# Nanobody variants against a Clostridium thiol-disulfide isomerase and thioredoxin

Target sequence: MVKLNSLQEIEEYIKSNDISFLYFGNETCGVCTALLPKIIEILKRYPNIKMAYIEIDDVKLAMERYSIFTIPVILLYVEGKETIREARFISVNDVEEKLKRISTIYK

Starting nanobody, numbered sequentially rather than by an antibody scheme: QVQLVEYGGGSVQAGGYLRLSCVASGSVSNIEAMGWYRQAPGKERELVASISIDGYKMYADSVKGRFTISRDNAKNTVYLQMNSLKPEDTAVYYCAAALRSSAGRIYWGQGTQVTVSS

Here is the predicted structure of the unmutated complex.
């Protein structure tokens, strides 16, 4: 799992991958730490989706740049365009259903 | 559909305090978080503070230690206590709400002016 540490790294990651899955969180956020391992597990089934983790306290400018209002946030970019946005109380089943659909279309 | 109405803006001298409130109405059961953004003339809108329905708070670095966000779940109301105000806090303050059902869509209030004079 890749960790991104700047806005430039985030922008480059989105541009360099067909499908980018960005997870914004914080190590002191209980919801974030509980959800992250479940997300990592489902993404093993979708190798064409490139995950990256952002520690929001290390990249606070991302809050404005990506309209992050609370955490965790999942952003999925497909060919440079934001396609999925989920925040705070995220259903793993709903996320995986969306990933399955996108992975099928964009293989 | 959520409506957000801000109260408590106004003018104050530097070092003073204000308390903003925001009342949510409509389809409020889907709100995951509420909070405040602000926009000064010629600048981009920035997050000031947010609070999730389970109490997780976030603050901009520029306001940490001076501003406190809180909520009253029974009234669907969020408060921003603004202490030790500085002229650079002058902005339009917008209440915002993030809804679960809208995949993170943010709803905005009309805004309330806060002016801090030296």
């Amino acid at each position: 799992m890749v960790k991104l540490n700047s806005l430039q790294e985030i922008e480059e990651y989105i541009k360099s991958n067909d499908i980018s899955f960005l997870y914004f969180g914080n190590e002191t956020c209980g919801v974030c730490t509980a959800l992250l391992p479940k997300i990592i597990e489902i993404l093993k089934r979708y190798p064409n989706i490139k995950m990256a983790y952002i520690e929001i306290d290390d990249v606070k400018l991302a809050m404005e740049r990506y309209s992050i209002f609370t955490i965790p946030v999942i952003l999925l970019y497909v060919e440079g365009k934001e396609t999925i946005r989920e925040a705070r109380f995220i259903s793993v089943n709903d996320v995986e259903e969306k990933l399955k659909r996108i992975s099928t279309i964009y293989k | 559909q959520v409506q957000l109405v801000e109260y408590g803006g106004g003018s104050v001298q530097a070092g003073g305090y204000l308390r903003l409130s925001c009342v949510a109405s409509g389809s409020v059961s889907n709100i995951e978080a509420m909070g405040w953004y602000r926009q000064a003339p010629g600048k981009e809108r920035e997050l000031v503070a947010s609070i999730s329905i389970d109490g997780y708070k976030m603050y901009a670095d520029s306001v940490k230690g001076r501003f406190t966000i809180s909520r009253d779940n029974a009234k669907n109301t969020v408060y921003l206590q603004m202490n030790s105000l500085k002229p650079e806090d002058t902005a339009v303050y917008y209440c915002a709400a993030a809804l679960r059902s809208s995949a993170g869509r943010i709803y905005w209030g009309q805004g309330t002016q806060v002016t801090v004079s030296s």

All structures and binding effects here are model predictions, so experiments might show something different.

## 1. S52E

After the S52E swap in the binder's CDR2, does predicted binding go down?

Yes, sharply, and the starting design remains the parent. S52 rests against the target's R88, but with glutamate the binder cannot be placed reliably. Although the charge complements arginine, the longer side chain may not fit.

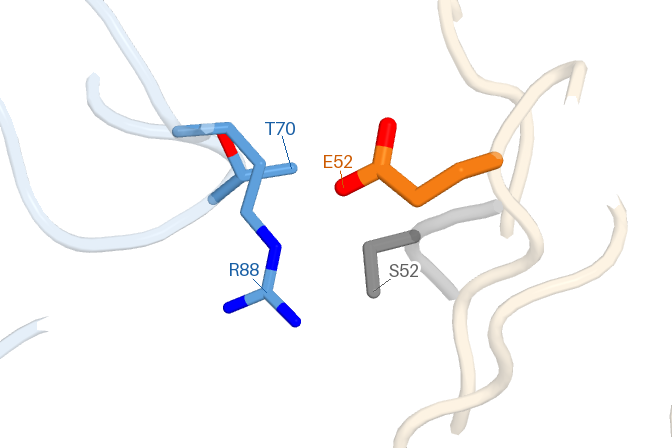
S52E beside the target's T70 and R88, with the old side chain gray, the new one orange and target residues blue. Throughout, dashed lines are the polar contacts of just the one model drawn; the text follows the consensus of the predictions, so the two can differ.

## 2. K57P

In what direction, if any, does K57P in CDR2 move predicted binding?

Upward, and this variant becomes the parent. Neither lysine nor proline keeps in touch with the target, though the binder's I106 now meets the target's F69. Proline restricts the backbone, so it may help indirectly by steadying CDR2.

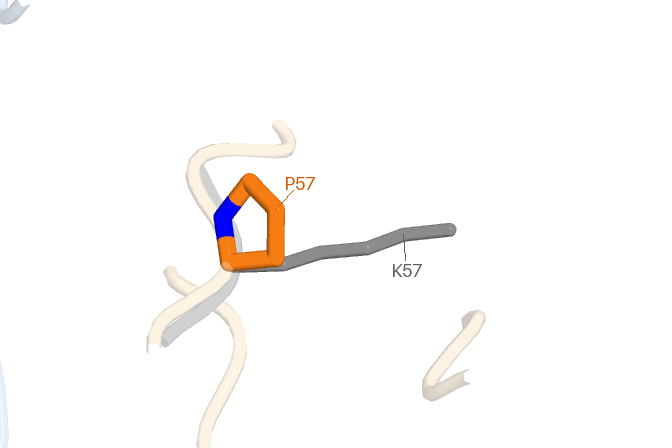
K57P, with no target residue close enough to be drawn.

## 3. D54R

Can D54R in CDR2 be regarded as beneficial for engaging the target?

No, it is predicted to be highly detrimental, and it is dropped. D54 forms a salt bridge with the target's R88 and lies against its F89. The variant has no dependable binding pose, plausibly because a long, positive side chain replaces a short one that complements R88.

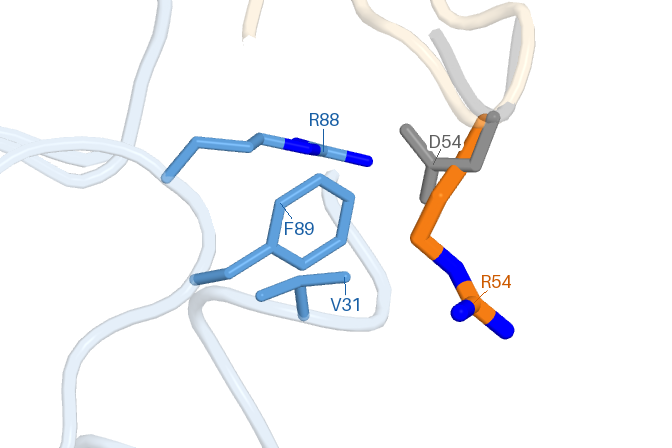
D54R laid onto the parent's pose, with the target's V31, R88 and F89.

## 4. I106M

Is complex formation favored or disfavored by I106M in CDR3?

Favored, the model says, and the swap is kept. Both side chains touch the target's F69. Methionine is unbranched and flexible, and may settle more closely around the aromatic ring.

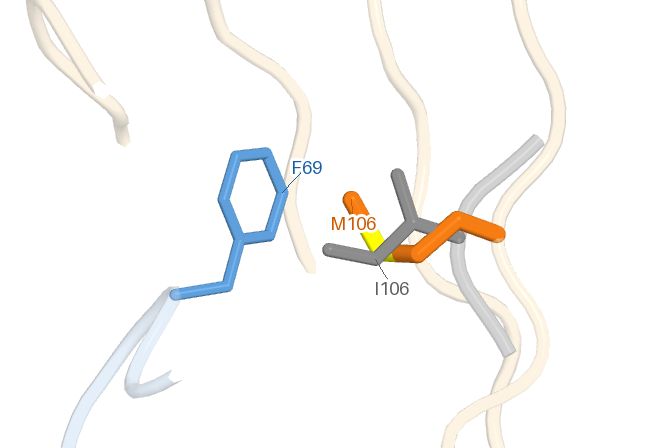
I106M beside the target's F69.

## 5. D54E, R100P, R105W

Will D54E in CDR2, with R100P and R105W in CDR3, let the binder engage more strongly?

No, predicted engagement is far weaker, so the parent stands. Beforehand, D54 pairs with the target's R88, R100 grazes its F89, and R105 has no lasting contact. Afterward, no convincing complex emerges. Glutamate's extra length could misalign the salt bridge, but either CDR3 swap could also be responsible.

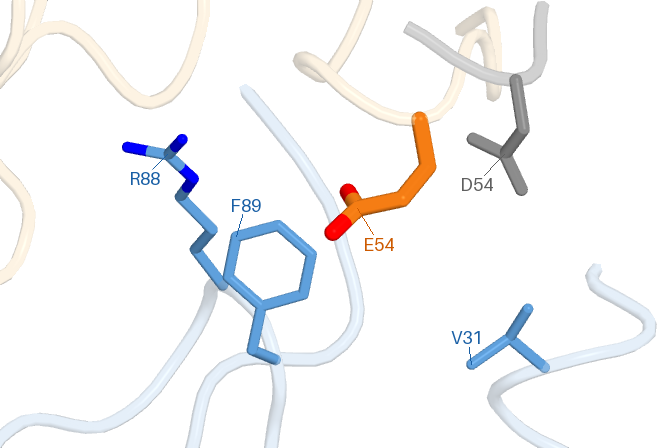
D54E with the target's V31, R88 and F89.

## 6. E32M, S50W, M58N

Does combining E32M in CDR1 with S50W and M58N in CDR2 compromise recognition?

Yes, predicted recognition suffers badly, and all three are discarded. In the parent, E32 touches the target's F89, S50 hydrogen-bonds to the backbone of its F69, and M58 nestles among its I56, M63, T70 and I71. The variant finds no reliable pose. Tryptophan may crowd F69, and asparagine seems poorly suited to a largely nonpolar patch, but the effects cannot be separated.

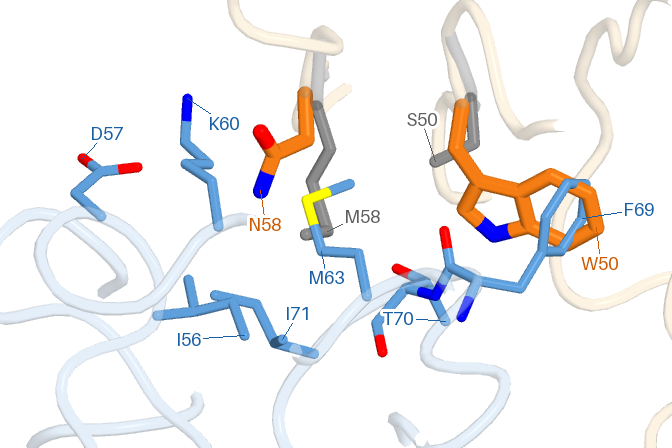
M58N and S50W laid onto the parent's pose, with target residues including M63, F69, T70 and I71.

## 7. E32N, I53S

With E32N in CDR1 and I53S in CDR2, does predicted binding fall?

No, it rises, and both swaps pass to the new parent. N32 keeps glutamate's contact with the target's F89 and adds a hydrogen bond to the backbone of its A87. S53 only brushes F89, where isoleucine sat firmly, while the binder's R100 now leans on that ring. The new hydrogen bond is a plausible cause, though neither swap is tested alone.

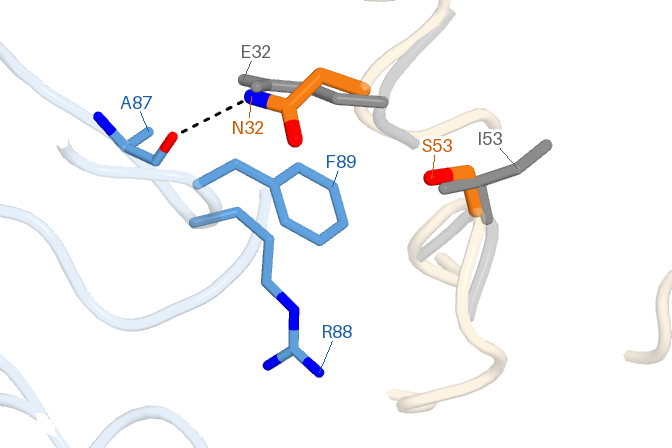
E32N and I53S with the target's A87, R88 and F89.

## 8. G104A

Which way, if any, does G104A in CDR3 shift predicted binding?

It stays about where it is, and the parent is retained. Glycine and alanine both just skim the target's R85, so the added methyl group apparently has little to grip.

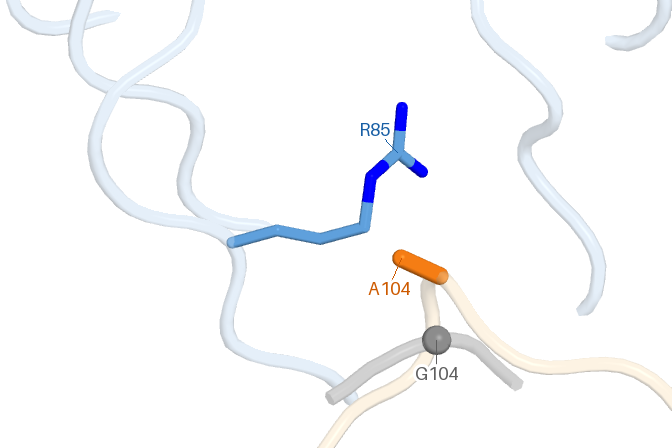
G104A near the target's R85.

## 9. Y56R

Does Y56R in CDR2 count as beneficial?

No, the predicted harm is large, and tyrosine stays. Y56 lies against the target's C29, I71 and R88, whereas the arginine variant cannot be docked with any certainty. It probably misses the ring's broad surface, and it also brings a positive charge toward R88.

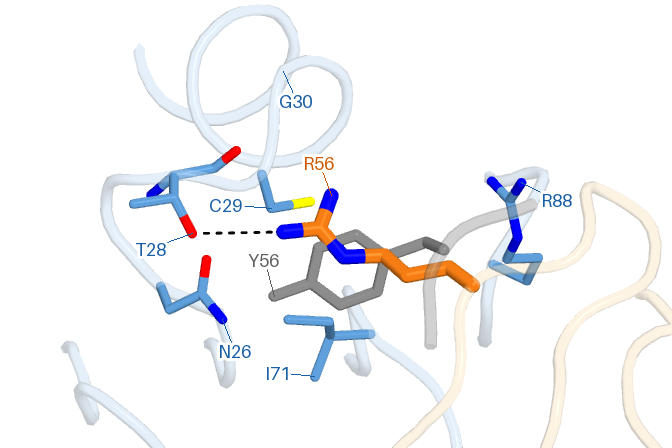
Y56R with target residues including C29, I71 and R88.

## 10. A103G

Does A103G in CDR3 favor or disfavor the complex?

Neither, as modelled, and it is not adopted. Either residue makes only glancing contact with the target's R85. The binder's D61 stops nestling against the target's K60, at no evident cost.

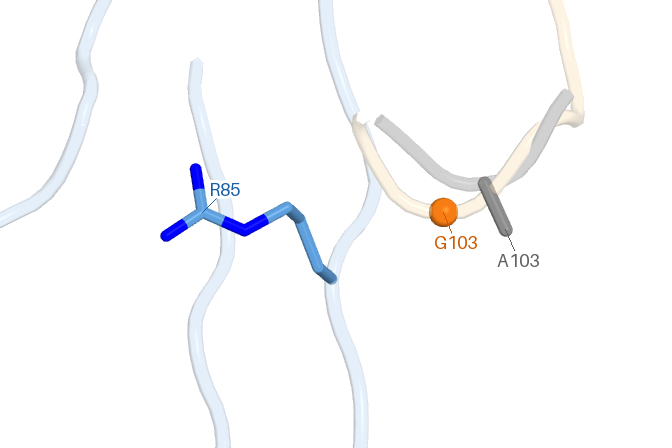
A103G near the target's R85.

## 11. Y56V, A98V

Will Y56V in CDR2 and A98V in CDR3 strengthen engagement?

No, it is predicted to weaken greatly, and the parent holds. Y56 spans the target's C29, I71 and R88, and A98 touches its F69; with both valines, the pose becomes uncertain. Valine is probably too small to replace the ring, though A98V may share the blame.

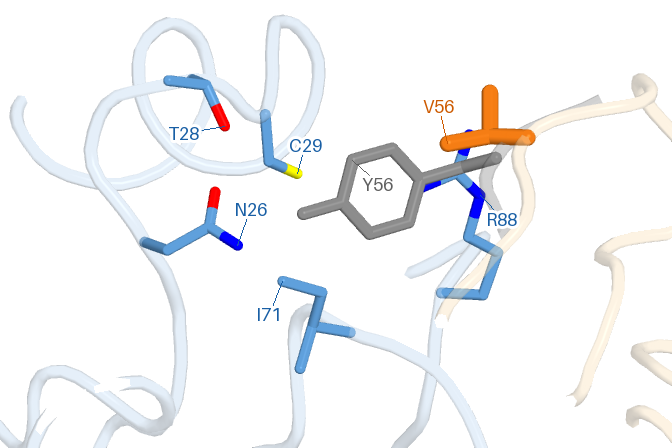
Y56V with target residues including C29, I71 and R88.

## 12. S50R

Is recognition compromised by S50R in CDR2?

Yes, severely in the prediction, and the swap is rejected. S50 sits against the target's F69 and hydrogen-bonds to its backbone. Arginine leaves no credible complex, suggesting, as the tryptophan variant does, that there is little room here.

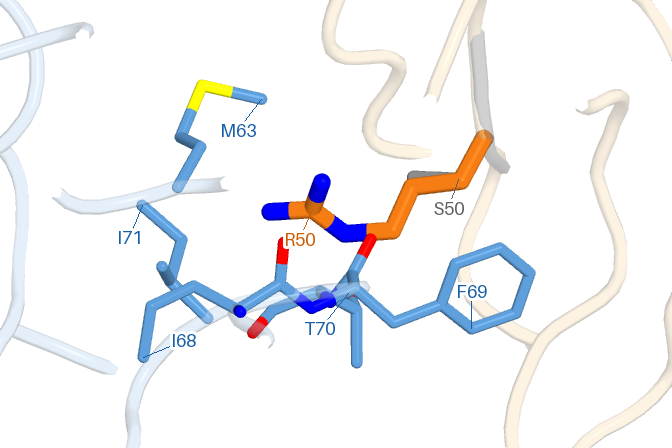
S50R laid onto the parent's pose, with target residues including F69, T70 and I71.

## 13. S53G

After S53G in CDR2, does predicted binding drop?

No, it stays roughly level, and the parent keeps serine. Both residues are at the fringe of the target's F89, so the hydroxyl appears to contribute little.

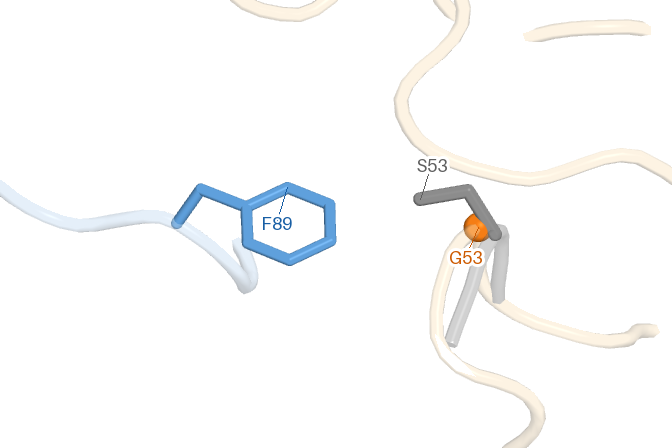
S53G near the target's F89.

## 14. V28T, A98E, G104A

In what direction do V28T in CDR1 and A98E and G104A in CDR3 move predicted binding?

Upward, and all three are carried forward. Binder position 28 stays clear of the target, E98 touches the target's F69 as alanine did, and position 104 still skims its R85. The binder's A96 gains contact with F69, but its E44 approaches the target's like-charged E64. Also lost are the binder's N32 contact with F89, its L47 backbone hydrogen bond to E64, and its M58 contact with the target's I56.

These shifts do not readily explain the gain. G104A alone is neutral in variant 8, which points tentatively to the other swaps or to the combination.

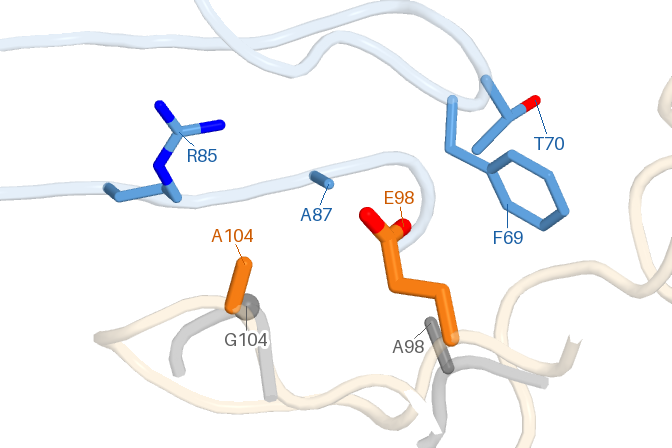
A98E and G104A with the target's F69, T70, R85 and A87.

## 15. S102G

Can S102G in CDR3 be considered beneficial?

No, it is predicted to be inconsequential, and the parent is unchanged. Serine brushes the target's R85 and K98, while glycine makes no consistent contact. Such light touches seem dispensable.

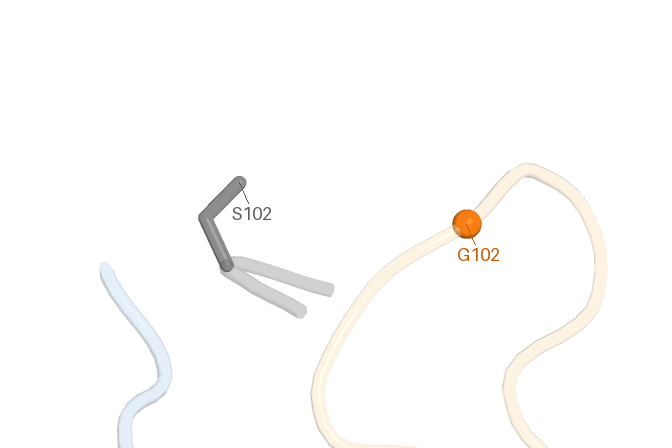
S102G, with the old binder laid onto the new pose and no target residue close enough to be drawn.

## 16. T28V, N32E, A104G

Is the complex favored or disfavored by T28V and N32E in CDR1 with A104G in CDR3?

Disfavored in the model, so these reversions are set aside. N32's hydrogen bond to the backbone of the target's A87 disappears, and glutamate only grazes A87, R88 and F89. Binder position 28 remains out of contact, and 104 stays marginal. The lost bond fits the result of variant 7, though it is again not isolated.

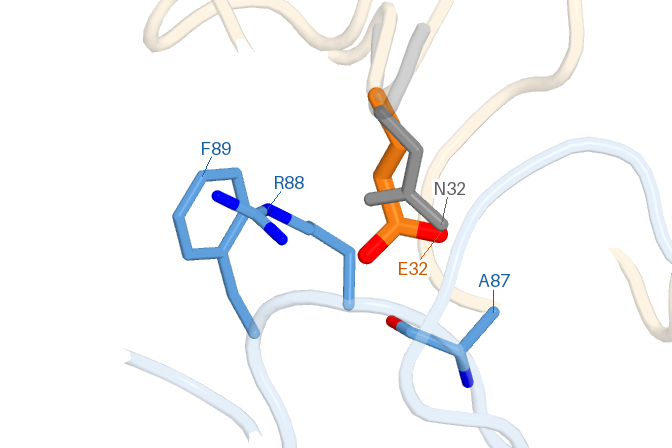
N32E with the target's A87, R88 and F89.

## 17. S52V, D54S, Y59D

Will S52V, D54S and Y59D, all in CDR2, make engagement stronger?

No, far weaker by prediction, and none is kept. In the parent, S52 and D54 both meet the target's R88, while Y59 lightly touches its K60. The variant has no trustworthy pose. Serine cannot form D54's salt bridge, and valine adds bulk at 52, but no single swap can be blamed.

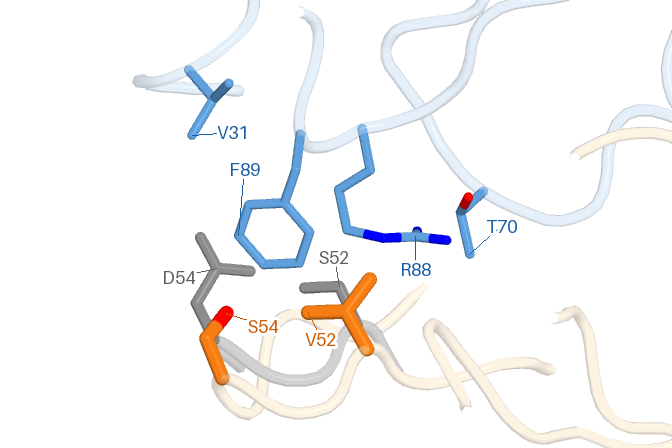
S52V and D54S with the target's V31, T70, R88 and F89.

## 18. S50R

Does S50R in CDR2 compromise recognition in the present parent?

Yes, the predicted loss is again large, and serine remains. S50's hydrogen bond to the backbone of the target's F69 gives way to an unresolved pose. The swaps adopted since variant 12 apparently make no room for arginine.

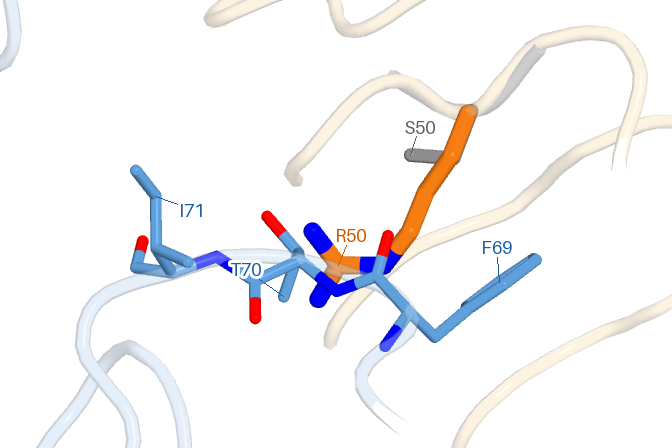
S50R laid onto the parent's pose, with the target's F69, T70 and I71.

## 19. A33V, S53R, Y56W

With A33V in CDR1 and S53R and Y56W in CDR2, does predicted binding go down?

Yes, steeply, and the parent stands. V33 keeps alanine's contacts with the target's F69 and T70, and R53 lies more fully against its F89 than serine does. W56 still meets the target's C29, I71 and R88, but loses tyrosine's hydrogen bond to its N26. That loss, added bulk, or positive charge near R88 could each contribute; the contacts alone do not account for so large a fall.

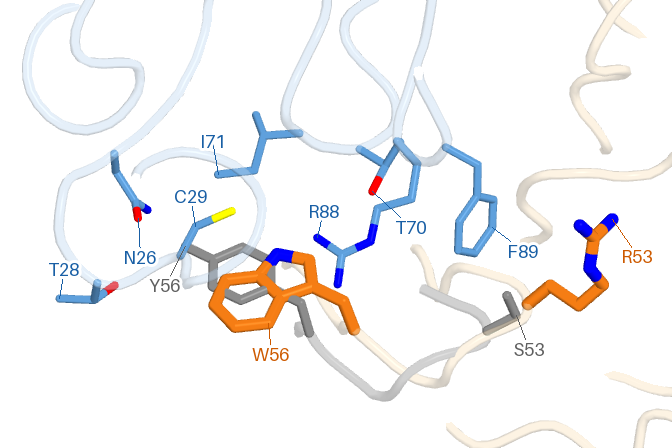
Y56W and S53R with target residues including N26, C29, I71, R88 and F89.

## What the target wants

The best design is variant 14, which carries V28T, E32N, I53S, K57P, A98E, G104A and I106M. Its interface is modelled with confidence, and its predicted binding is far better than the starting design's.

Final sequence: QVQLVEYGGGSVQAGGYLRLSCVASGSTSNINAMGWYRQAPGKERELVASISSDGYPMYADSVKGRFTISRDNAKNTVYLQMNSLKPEDTAVYYCAAELRSSAARMYWGQGTQVTVSS

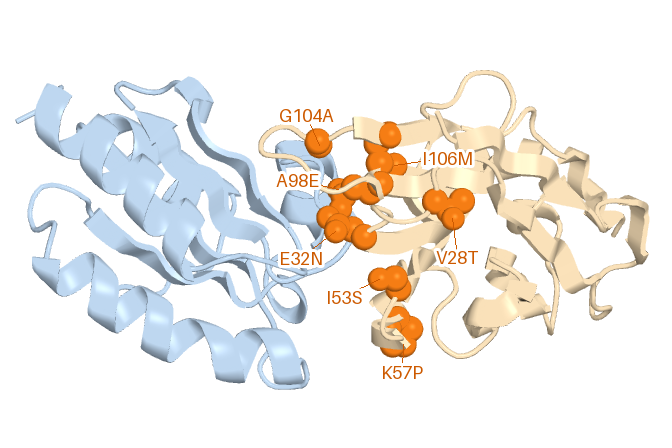
The final complex, with the target pale blue, the binder pale orange and side chains that differ from the start as orange spheres.

The predictions favor a binder that grips two target loops. Around the target's F69 to I71, the binder supplies A33, Y37, L47, S50, M58, A96, E98 and M106. This mostly nonpolar surface appears to want a small hydrogen-bonding residue at 50, and it prefers methionine to isoleucine at 106.

Around the target's A87 to F89, the predictions favor binder asparagine at 32 for a backbone hydrogen bond, a small serine at 52, and aspartate at 54 to pair with R88. Tyrosine at 56 offers both a ring for the target's C29, I71 and R88 and a hydroxyl for its N26. Proline at 57 is favored without touching the target, while small swaps at 53 and 102 to 104 matter little on their own.

The predictions argue against larger side chains at binder positions 50 and 52, and against replacing D54 or Y56, especially with arginine. Every variant that alters one of these four positions fares far worse, though several carry other swaps as well.